Q: The site on this bacterial AAA family ATPase mixes aromatic side chains with acidic and basic ones, across helices and loops. How can a nanobody cover the greasy parts while satisfying the charged groups among them?

Target sequence: MVLRNPWRCGKTEMKKQMASNDNDPGPRLGKVNEYLERNFPDFFAEARFHVGDDDYFLYSRFGQYLARSIEQRRAPRSKIYRGFTVLNKMARMSRKDPAVRRMLVSGPLEHLIDAPKARALAMKRLSPVAQGYLESLCE

Starting nanobody: QVQLVESGGGLVQPGGSLRLSCAASRSINSSYYVGWYRQAPGKERESVASHLRRRFIMYADSVKGRFTISRDNAKNTVYLQMNSLKPEDTAVYYCTTFSAWSFDNSWGQGTQVTVSS

Predicted complex (target, then binder):
């Protein structure tokens, strides 16, 4: 545990990784947001959103939801894999859009890397692009 | 679980500045999200500034260039520096955060900011 604590991969100090005071106008996630809304009504029922909450807030909350669902066995496997489908869609877009990459990494991947069962599952089931981002969070 | 206490509000003239503080009862260094929100009378609470992990920061369009969110890890405190204040910035300001396992945000009690001649 002490020297090989996987939890420590996700505790990178904020001053080192992706340091950016970037007031990015946000990515174009349209169809990805629609897929999320259609497949995860329970997530939207639990999460509280306010005026001005943007997709960065949305996907950070979704990462929390997904990690929690895996760790606490709160959802069937098929629903977890639909959650990974959302992340894989973002990963595909992230190849050409750095804002999507920042959103994916600083949101859901940060949550997954900190959660042992979620991390293990994500390392097996995410697309190669998303897996690569997840691995780089451990460095 | 984490308790948040906002302070630093007050009455200020247009064009003035205020610095809001949000003291947390436990470390927020690894928090996934810290945000400042505001609510004017008769209006919905709205996002003002947010700080995701790894220094990713977003601002509402209405405050860009005037407001700055920051952290002091040693003091376990989040700040909102508000410059060039306008009457439309008048509101109760709240900070919030969420942990890995609690879906409900932690909220403070709020601090009043009044921008008036």

A: It needs nonpolar surface and polar partners, each in the proper place. All structures and binding outcomes here come from a prediction model, and none from an assay. Numbering is sequential along each chain, with no antibody scheme.

Q: The first design changes the binder's Asn29 to Ile, in CDR1. How does it fare?

A: It is superior by the score and becomes the running best. Asn29 only grazes target Met14, and Ile has no steady partner. Binder Arg53 gains contact with target Glu110, so the benefit may be indirect.

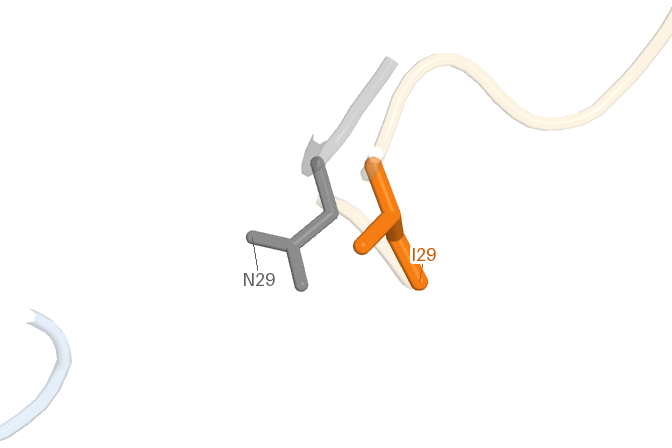
Asn29 to Ile, with no target residue near enough to draw; close-ups show old side chains in gray, new ones in orange and target residues in blue. Only one of the repeated predictions is pictured each time, with dashes for its possible hydrogen bonds; the text counts only contacts that most of the models share.

Q: What about Ile57 to Thr, in CDR2?

A: The change is predicted to be neutral and is not kept. Ile brushes target Ala19, Asn21 and Asp22, while Thr sits just as loosely by Asp22 and Asn23.

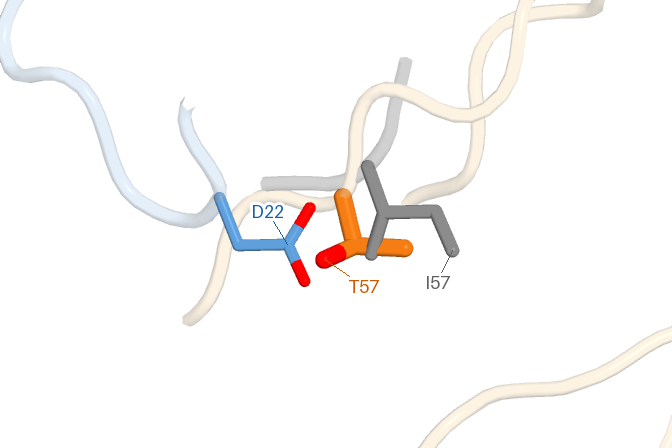
Ile57 to Thr, beside target Asp22.

Q: And Ile57 to Thr together with Phe98 to Tyr and Ser102 to Asp, both in CDR3?

A: The score is about level, so the running best stands. Thr57 now hydrogen-bonds to target Asp22. Tyr98 bonds to target Ser60 but loses Phe98's contact with target Phe57, and Asp102 keeps the backbone bond to target Gln64. The new bonds may only repay the cost of taking polar groups out of water.

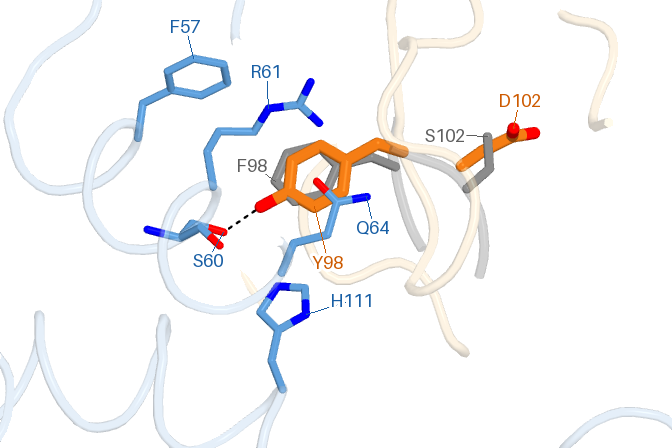
Phe98 to Tyr and Ser102 to Asp, with target Phe57, Ser60, Arg61 and Gln64.

Q: What does Tyr32 to Lys do in CDR1?

A: It is predicted to be deleterious and is dropped. Tyr32 lies against target Glu110, His111 and Asp114, hydrogen-bonding to Asp114. Lys reaches the same residues and forms a salt bridge with Asp114, but a flexible chain probably fills this spot less well than a flat ring.

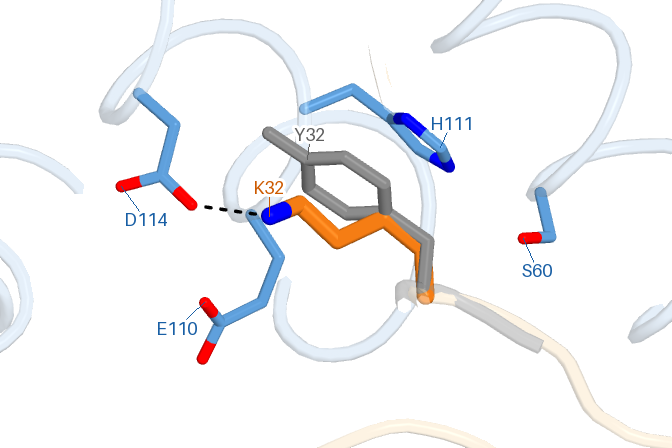
Tyr32 to Lys, with target Glu110, His111 and Asp114.

Q: How does Phe98 to Leu compare?

A: By the score it is inferior. Leu still meets target Phe57, Ser60 and Arg61 but no longer Gln64, and the backbone bond from framework Arg45 to target Val51 disappears. Phe stays, its larger ring apparently suiting this helix face.

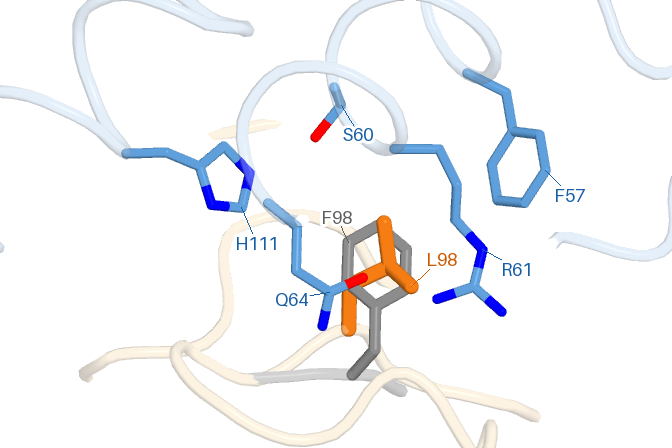
Phe98 to Leu, with target Phe57, Ser60, Arg61 and Gln64.

Q: Take Arg55 to Gln and Ile57 to Val in CDR2, with Asn105 to Tyr in CDR3.

A: That design is far inferior by the score and is discarded. In the running best, Arg55 rests on target Met14 and Gln17, Ile57 makes only glancing contact, and Asn105 hydrogen-bonds to target Arg61. The model cannot place the changed binder reliably, so no one change can be blamed.

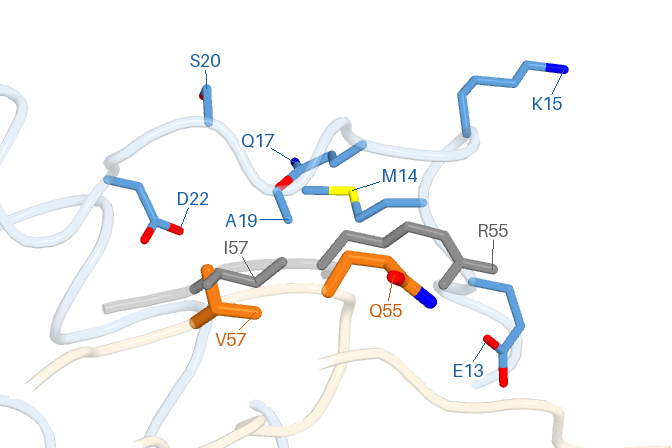
Arg55 to Gln and Ile57 to Val, with target Met14, Gln17, Ala19 and Asp22.

Q: And Asn105 to His alone?

A: It is predicted to be strongly deleterious, so Asn stays. Again no trustworthy binding arrangement emerges. A ring may be too bulky where Asn meets target Arg61, which could also account for the design with Tyr there.

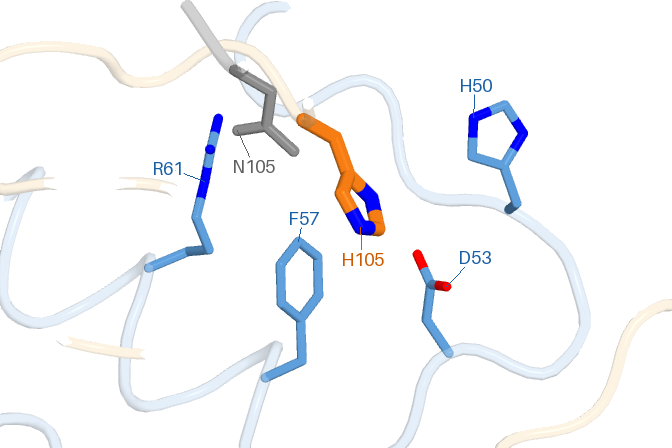
Asn105 to His, with target His50, Asp53, Phe57 and Arg61.

Q: What follows from Arg53 to Leu, Arg54 to Gln and Arg55 to Asn, all in CDR2?

A: The result is inferior by the score and is not kept. Arg53 had salt bridges to target Glu110 and Asp114, and Arg54 to Glu110. The binder now docks differently, with Leu53 against target Asn33, Glu37, Phe44 and Leu58, and Asn55 bonded to Glu37. Some of the lost positive charge probably anchors the loop at the acidic patch.

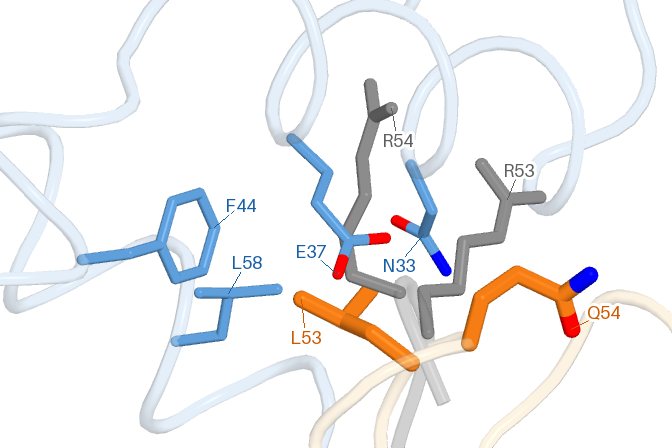
Arg53 to Leu and Arg54 to Gln, with the old binder laid onto the new pose near target Asn33, Glu37, Phe44 and Leu58.

Q: What of Phe103 to Tyr, in CDR3?

A: The prediction is deleterious, and Phe remains. It nestles among target Phe43, Glu46, Ala47, Gln64, Tyr65 and Arg68. Tyr keeps the backbone bond to target Arg61 but loses Phe43, Ala47 and Tyr65 as the binder shifts. The pocket's nonpolar part seems unable to accommodate a hydroxyl.

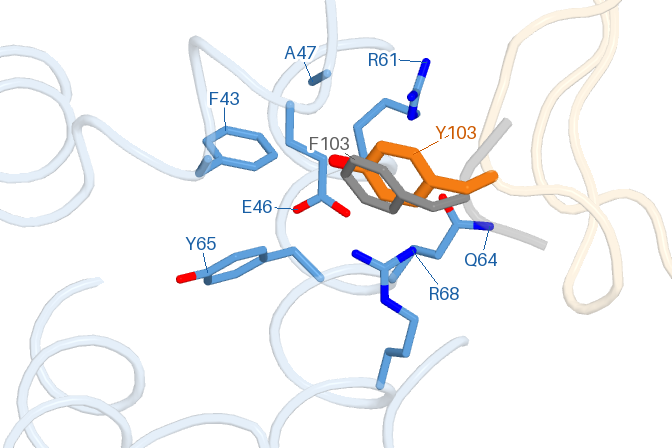
Phe103 to Tyr, with target Phe43, Glu46, Ala47, Arg61, Gln64, Tyr65 and Arg68.

Q: How about Tyr32 to Gly?

A: It is far inferior by the score and is set aside. Gly holds none of the ring's contacts, and binder Arg53 loses its salt bridge to target Glu110. Even framework contacts with target Val51 and Asp53 weaken, suggesting that Tyr32 helps seat the whole binder.

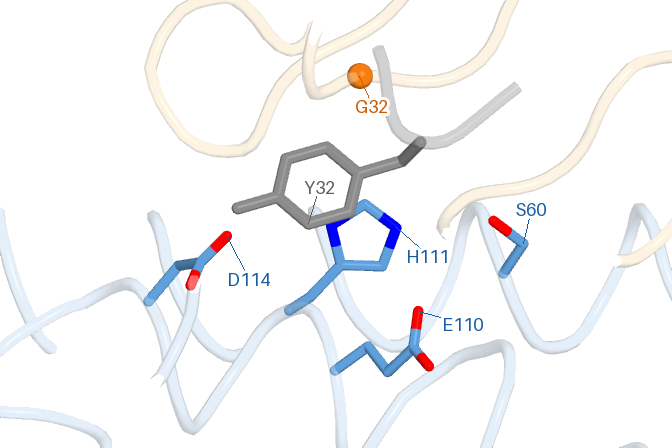
Tyr32 to Gly, with target Glu110, His111 and Asp114.

Q: Now Ser99 to Lys, Ala100 to Gly and Asn105 to Ser, all in CDR3?

A: Together they are predicted to be neutral and are not carried forward. The backbone bond to target Gln64 passes from position 99 to Gly100, and Ser105 lets go of target Arg61. That bond to Arg61 looks dispensable in this setting, which fits bulk being the trouble with His and Tyr.

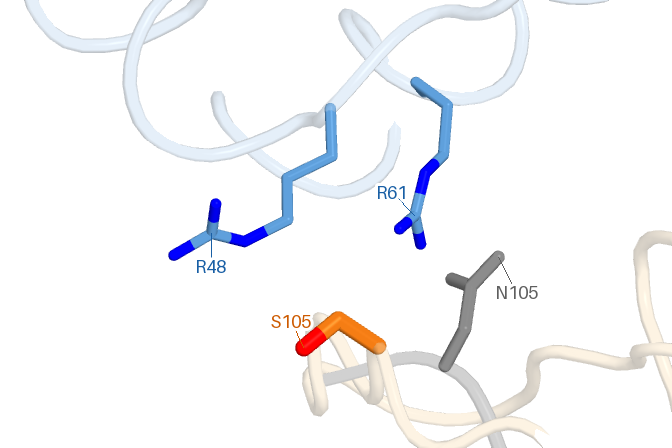
Asn105 to Ser, with target Arg48 and Arg61.

Q: What happens with Leu52 to Phe, Ile57 to Thr and Met58 to Asn, in CDR2?

A: This design is superior by the score and is the new running best. Leu52 only skims the target, whereas Phe settles against target Tyr56, Phe57 and Ser60. Thr57 hydrogen-bonds to target Asp22, and Asn58 trades Met's contact with Tyr56 for a bond to target Asp54. Aromatic packing edged by polar bonds plausibly helps. Thr57 alone was neutral, but the other changes' shares cannot be separated.

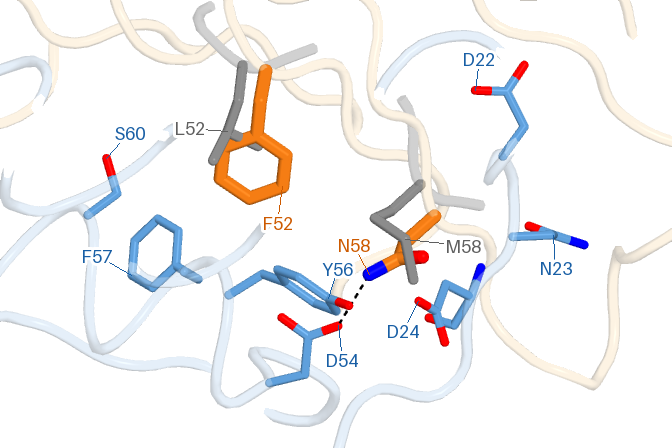
Met58 to Asn and Leu52 to Phe, with target Asp54, Tyr56, Phe57 and Ser60.

Q: And Arg54 to Pro, in the same loop?

A: It is predicted to be beneficial and joins the running best. Pro gives up the salt bridge to target Glu110 but lies against that residue and Lys15. Binder Arg53 gains a bond to the Glu110 backbone, and binder Trp101 reaches target Gln72. Proline restricts the backbone and may hold the loop in a useful shape.

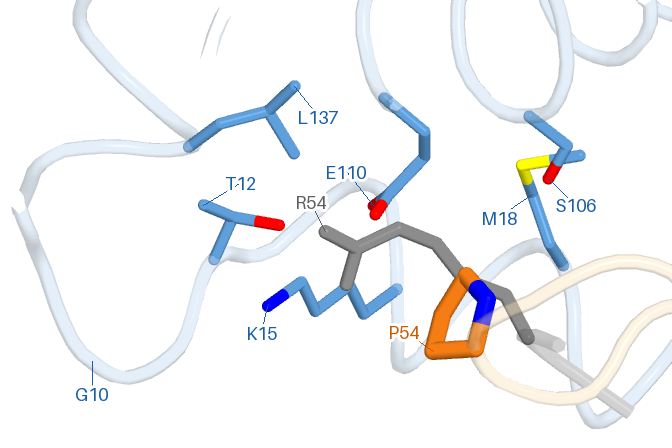
Arg54 to Pro, with target Lys15, Ser106 and Glu110.

Q: What comes of Phe52 to Arg, Pro54 to Asp and Thr57 to Val?

A: The score marks this design as far inferior, and it is dropped. Arg52 keeps only target Tyr56, Asp54 turns to bond with target Ser106, and Val57 cannot hydrogen-bond to target Asp22 as Thr does. Binder Arg53 also loses its bond to the Glu110 backbone. An acid near target Glu110 may be unwelcome, though any of these losses could matter.

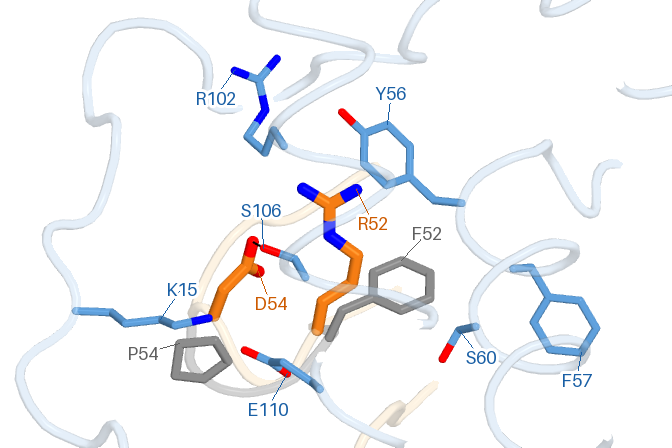
Pro54 to Asp and Phe52 to Arg, with target Lys15, Tyr56, Phe57, Ser106 and Glu110.

Q: Consider Phe52 to Leu, Arg53 to Tyr and Tyr59 to Trp.

A: These CDR2 changes are predicted to be strongly deleterious and are not kept. Leu52 loses target Phe57 and Ser60. Tyr53 touches target Glu110 but cannot form Arg's salt bridges, and Trp59, like Tyr, only skims the loop around target Asn23. The binder shifts, perhaps because both packing and charge pairing suffer.

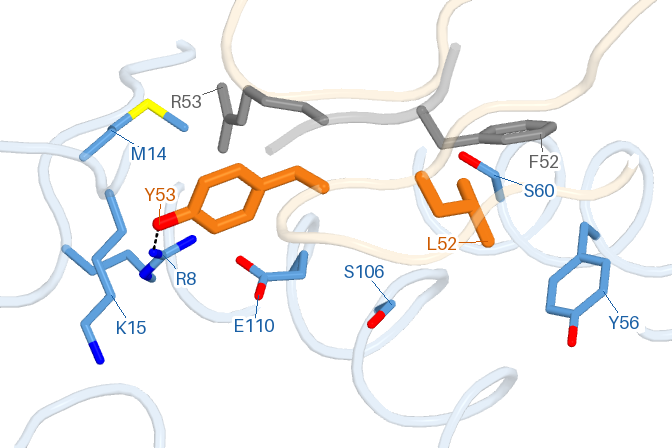
Arg53 to Tyr and Phe52 to Leu, with target Arg8, Tyr56, Ser60 and Glu110.

Q: What about Arg53 to Leu, with Asp104 to Leu and Asn105 to Gln in CDR3?

A: It is far inferior by the score, leaving the running best unchanged. The predicted placement is too uncertain to read. Asp104 had no steady partner, so losing Arg53's salt bridges or enlarging residue 105 beside target Arg61 are likelier causes, though neither is isolated.

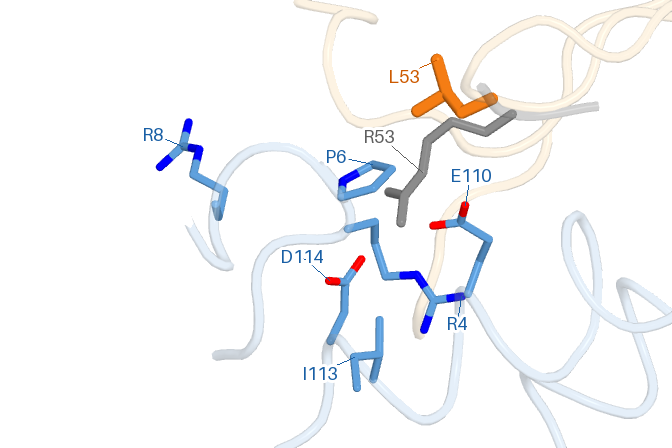
Arg53 to Leu, with target Arg8, Glu110, Ile113 and Asp114.

Q: And Pro54 to Arg, Tyr59 to Leu and Phe98 to Tyr?

A: The combination is predicted to be neutral and is not adopted. Arg54 regains its salt bridge to target Glu110 but comes near the like charge of target Arg8, while Leu59 has no steady partner. Tyr98 bonds to target Ser60 and His111 and leaves Phe57. Gains and losses may cancel.

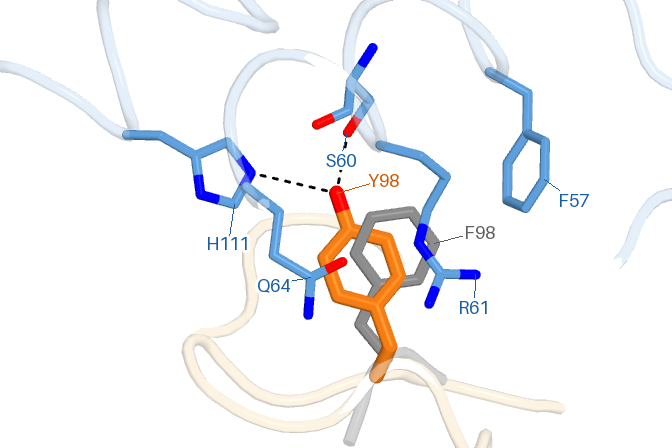
Phe98 to Tyr, with target Phe57, Ser60, Arg61, Gln64 and His111.

Q: How do Tyr32 to Phe, Trp101 to Met and Asp104 to Asn fare?

A: The prediction is strongly deleterious, so none is kept. Phe32 retains the ring contacts but lacks the hydrogen bond to target Asp114, and Met101 loses Trp's contact with target Gln72. Position 104 stays clear of the target. Either lost contact could matter, as could an effect on CDR3's shape.

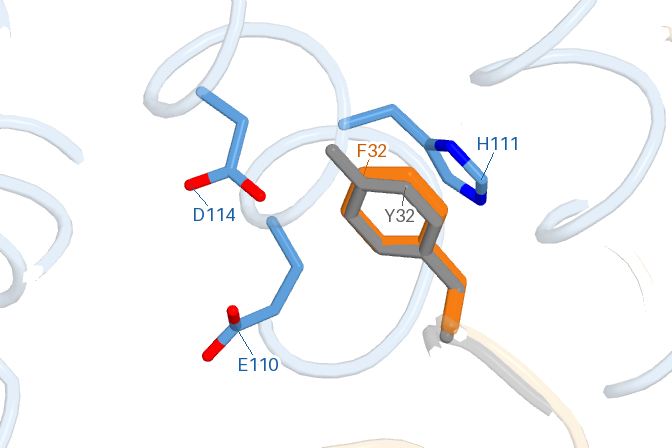
Tyr32 to Phe, with target Glu110, His111 and Asp114.

Q: Which design is best overall?

A: The one carrying Asn29 to Ile, Leu52 to Phe, Arg54 to Pro, Ile57 to Thr and Met58 to Asn. It is far superior to the start by the score, and its interface is predicted with confidence.

Final nanobody: QVQLVESGGGLVQPGGSLRLSCAASRSIISSYYVGWYRQAPGKERESVASHFRPRFTNYADSVKGRFTISRDNAKNTVYLQMNSLKPEDTAVYYCTTFSAWSFDNSWGQGTQVTVSS

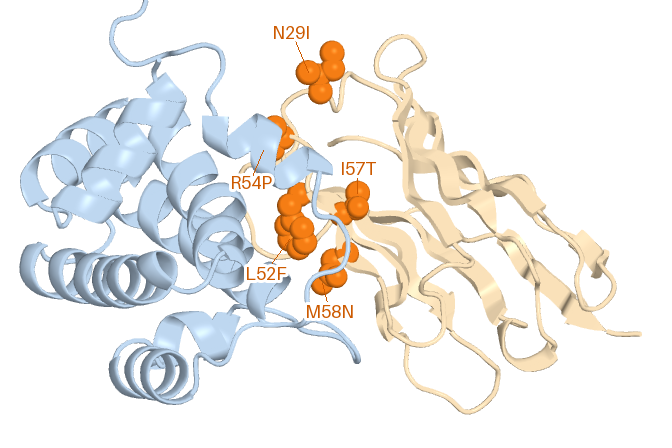
The final complex, with the target in pale blue, the binder in pale orange and side chains that differ from the start as orange spheres.

Q: What does this target want from a binder?

A: The predictions favor well-fitted aromatic rings. Single changes support binder Tyr32 against target Glu110, His111 and Asp114, Phe98 over target Phe57 and Arg61, and Phe103 in the pocket by target Phe43 and Tyr65. They also support Pro at 54 and, less explicably, Ile at 29.

Grouped changes suggest keeping Arg53 for the target's acidic patch, Phe52 against target Tyr56 and Phe57, and small polar side chains at 57 and 58 for target Asp22 and Asp54. The framework completes the modelled interface along target His50 to Asp53.

The predictions disfavor losing the ring at binder position 32 or 98, adding a hydroxyl at 103, putting a ring at 105 and, less certainly, removing the charge at 53. An extra salt bridge or hydrogen bond is not expected to help reliably when it costs a snug fit.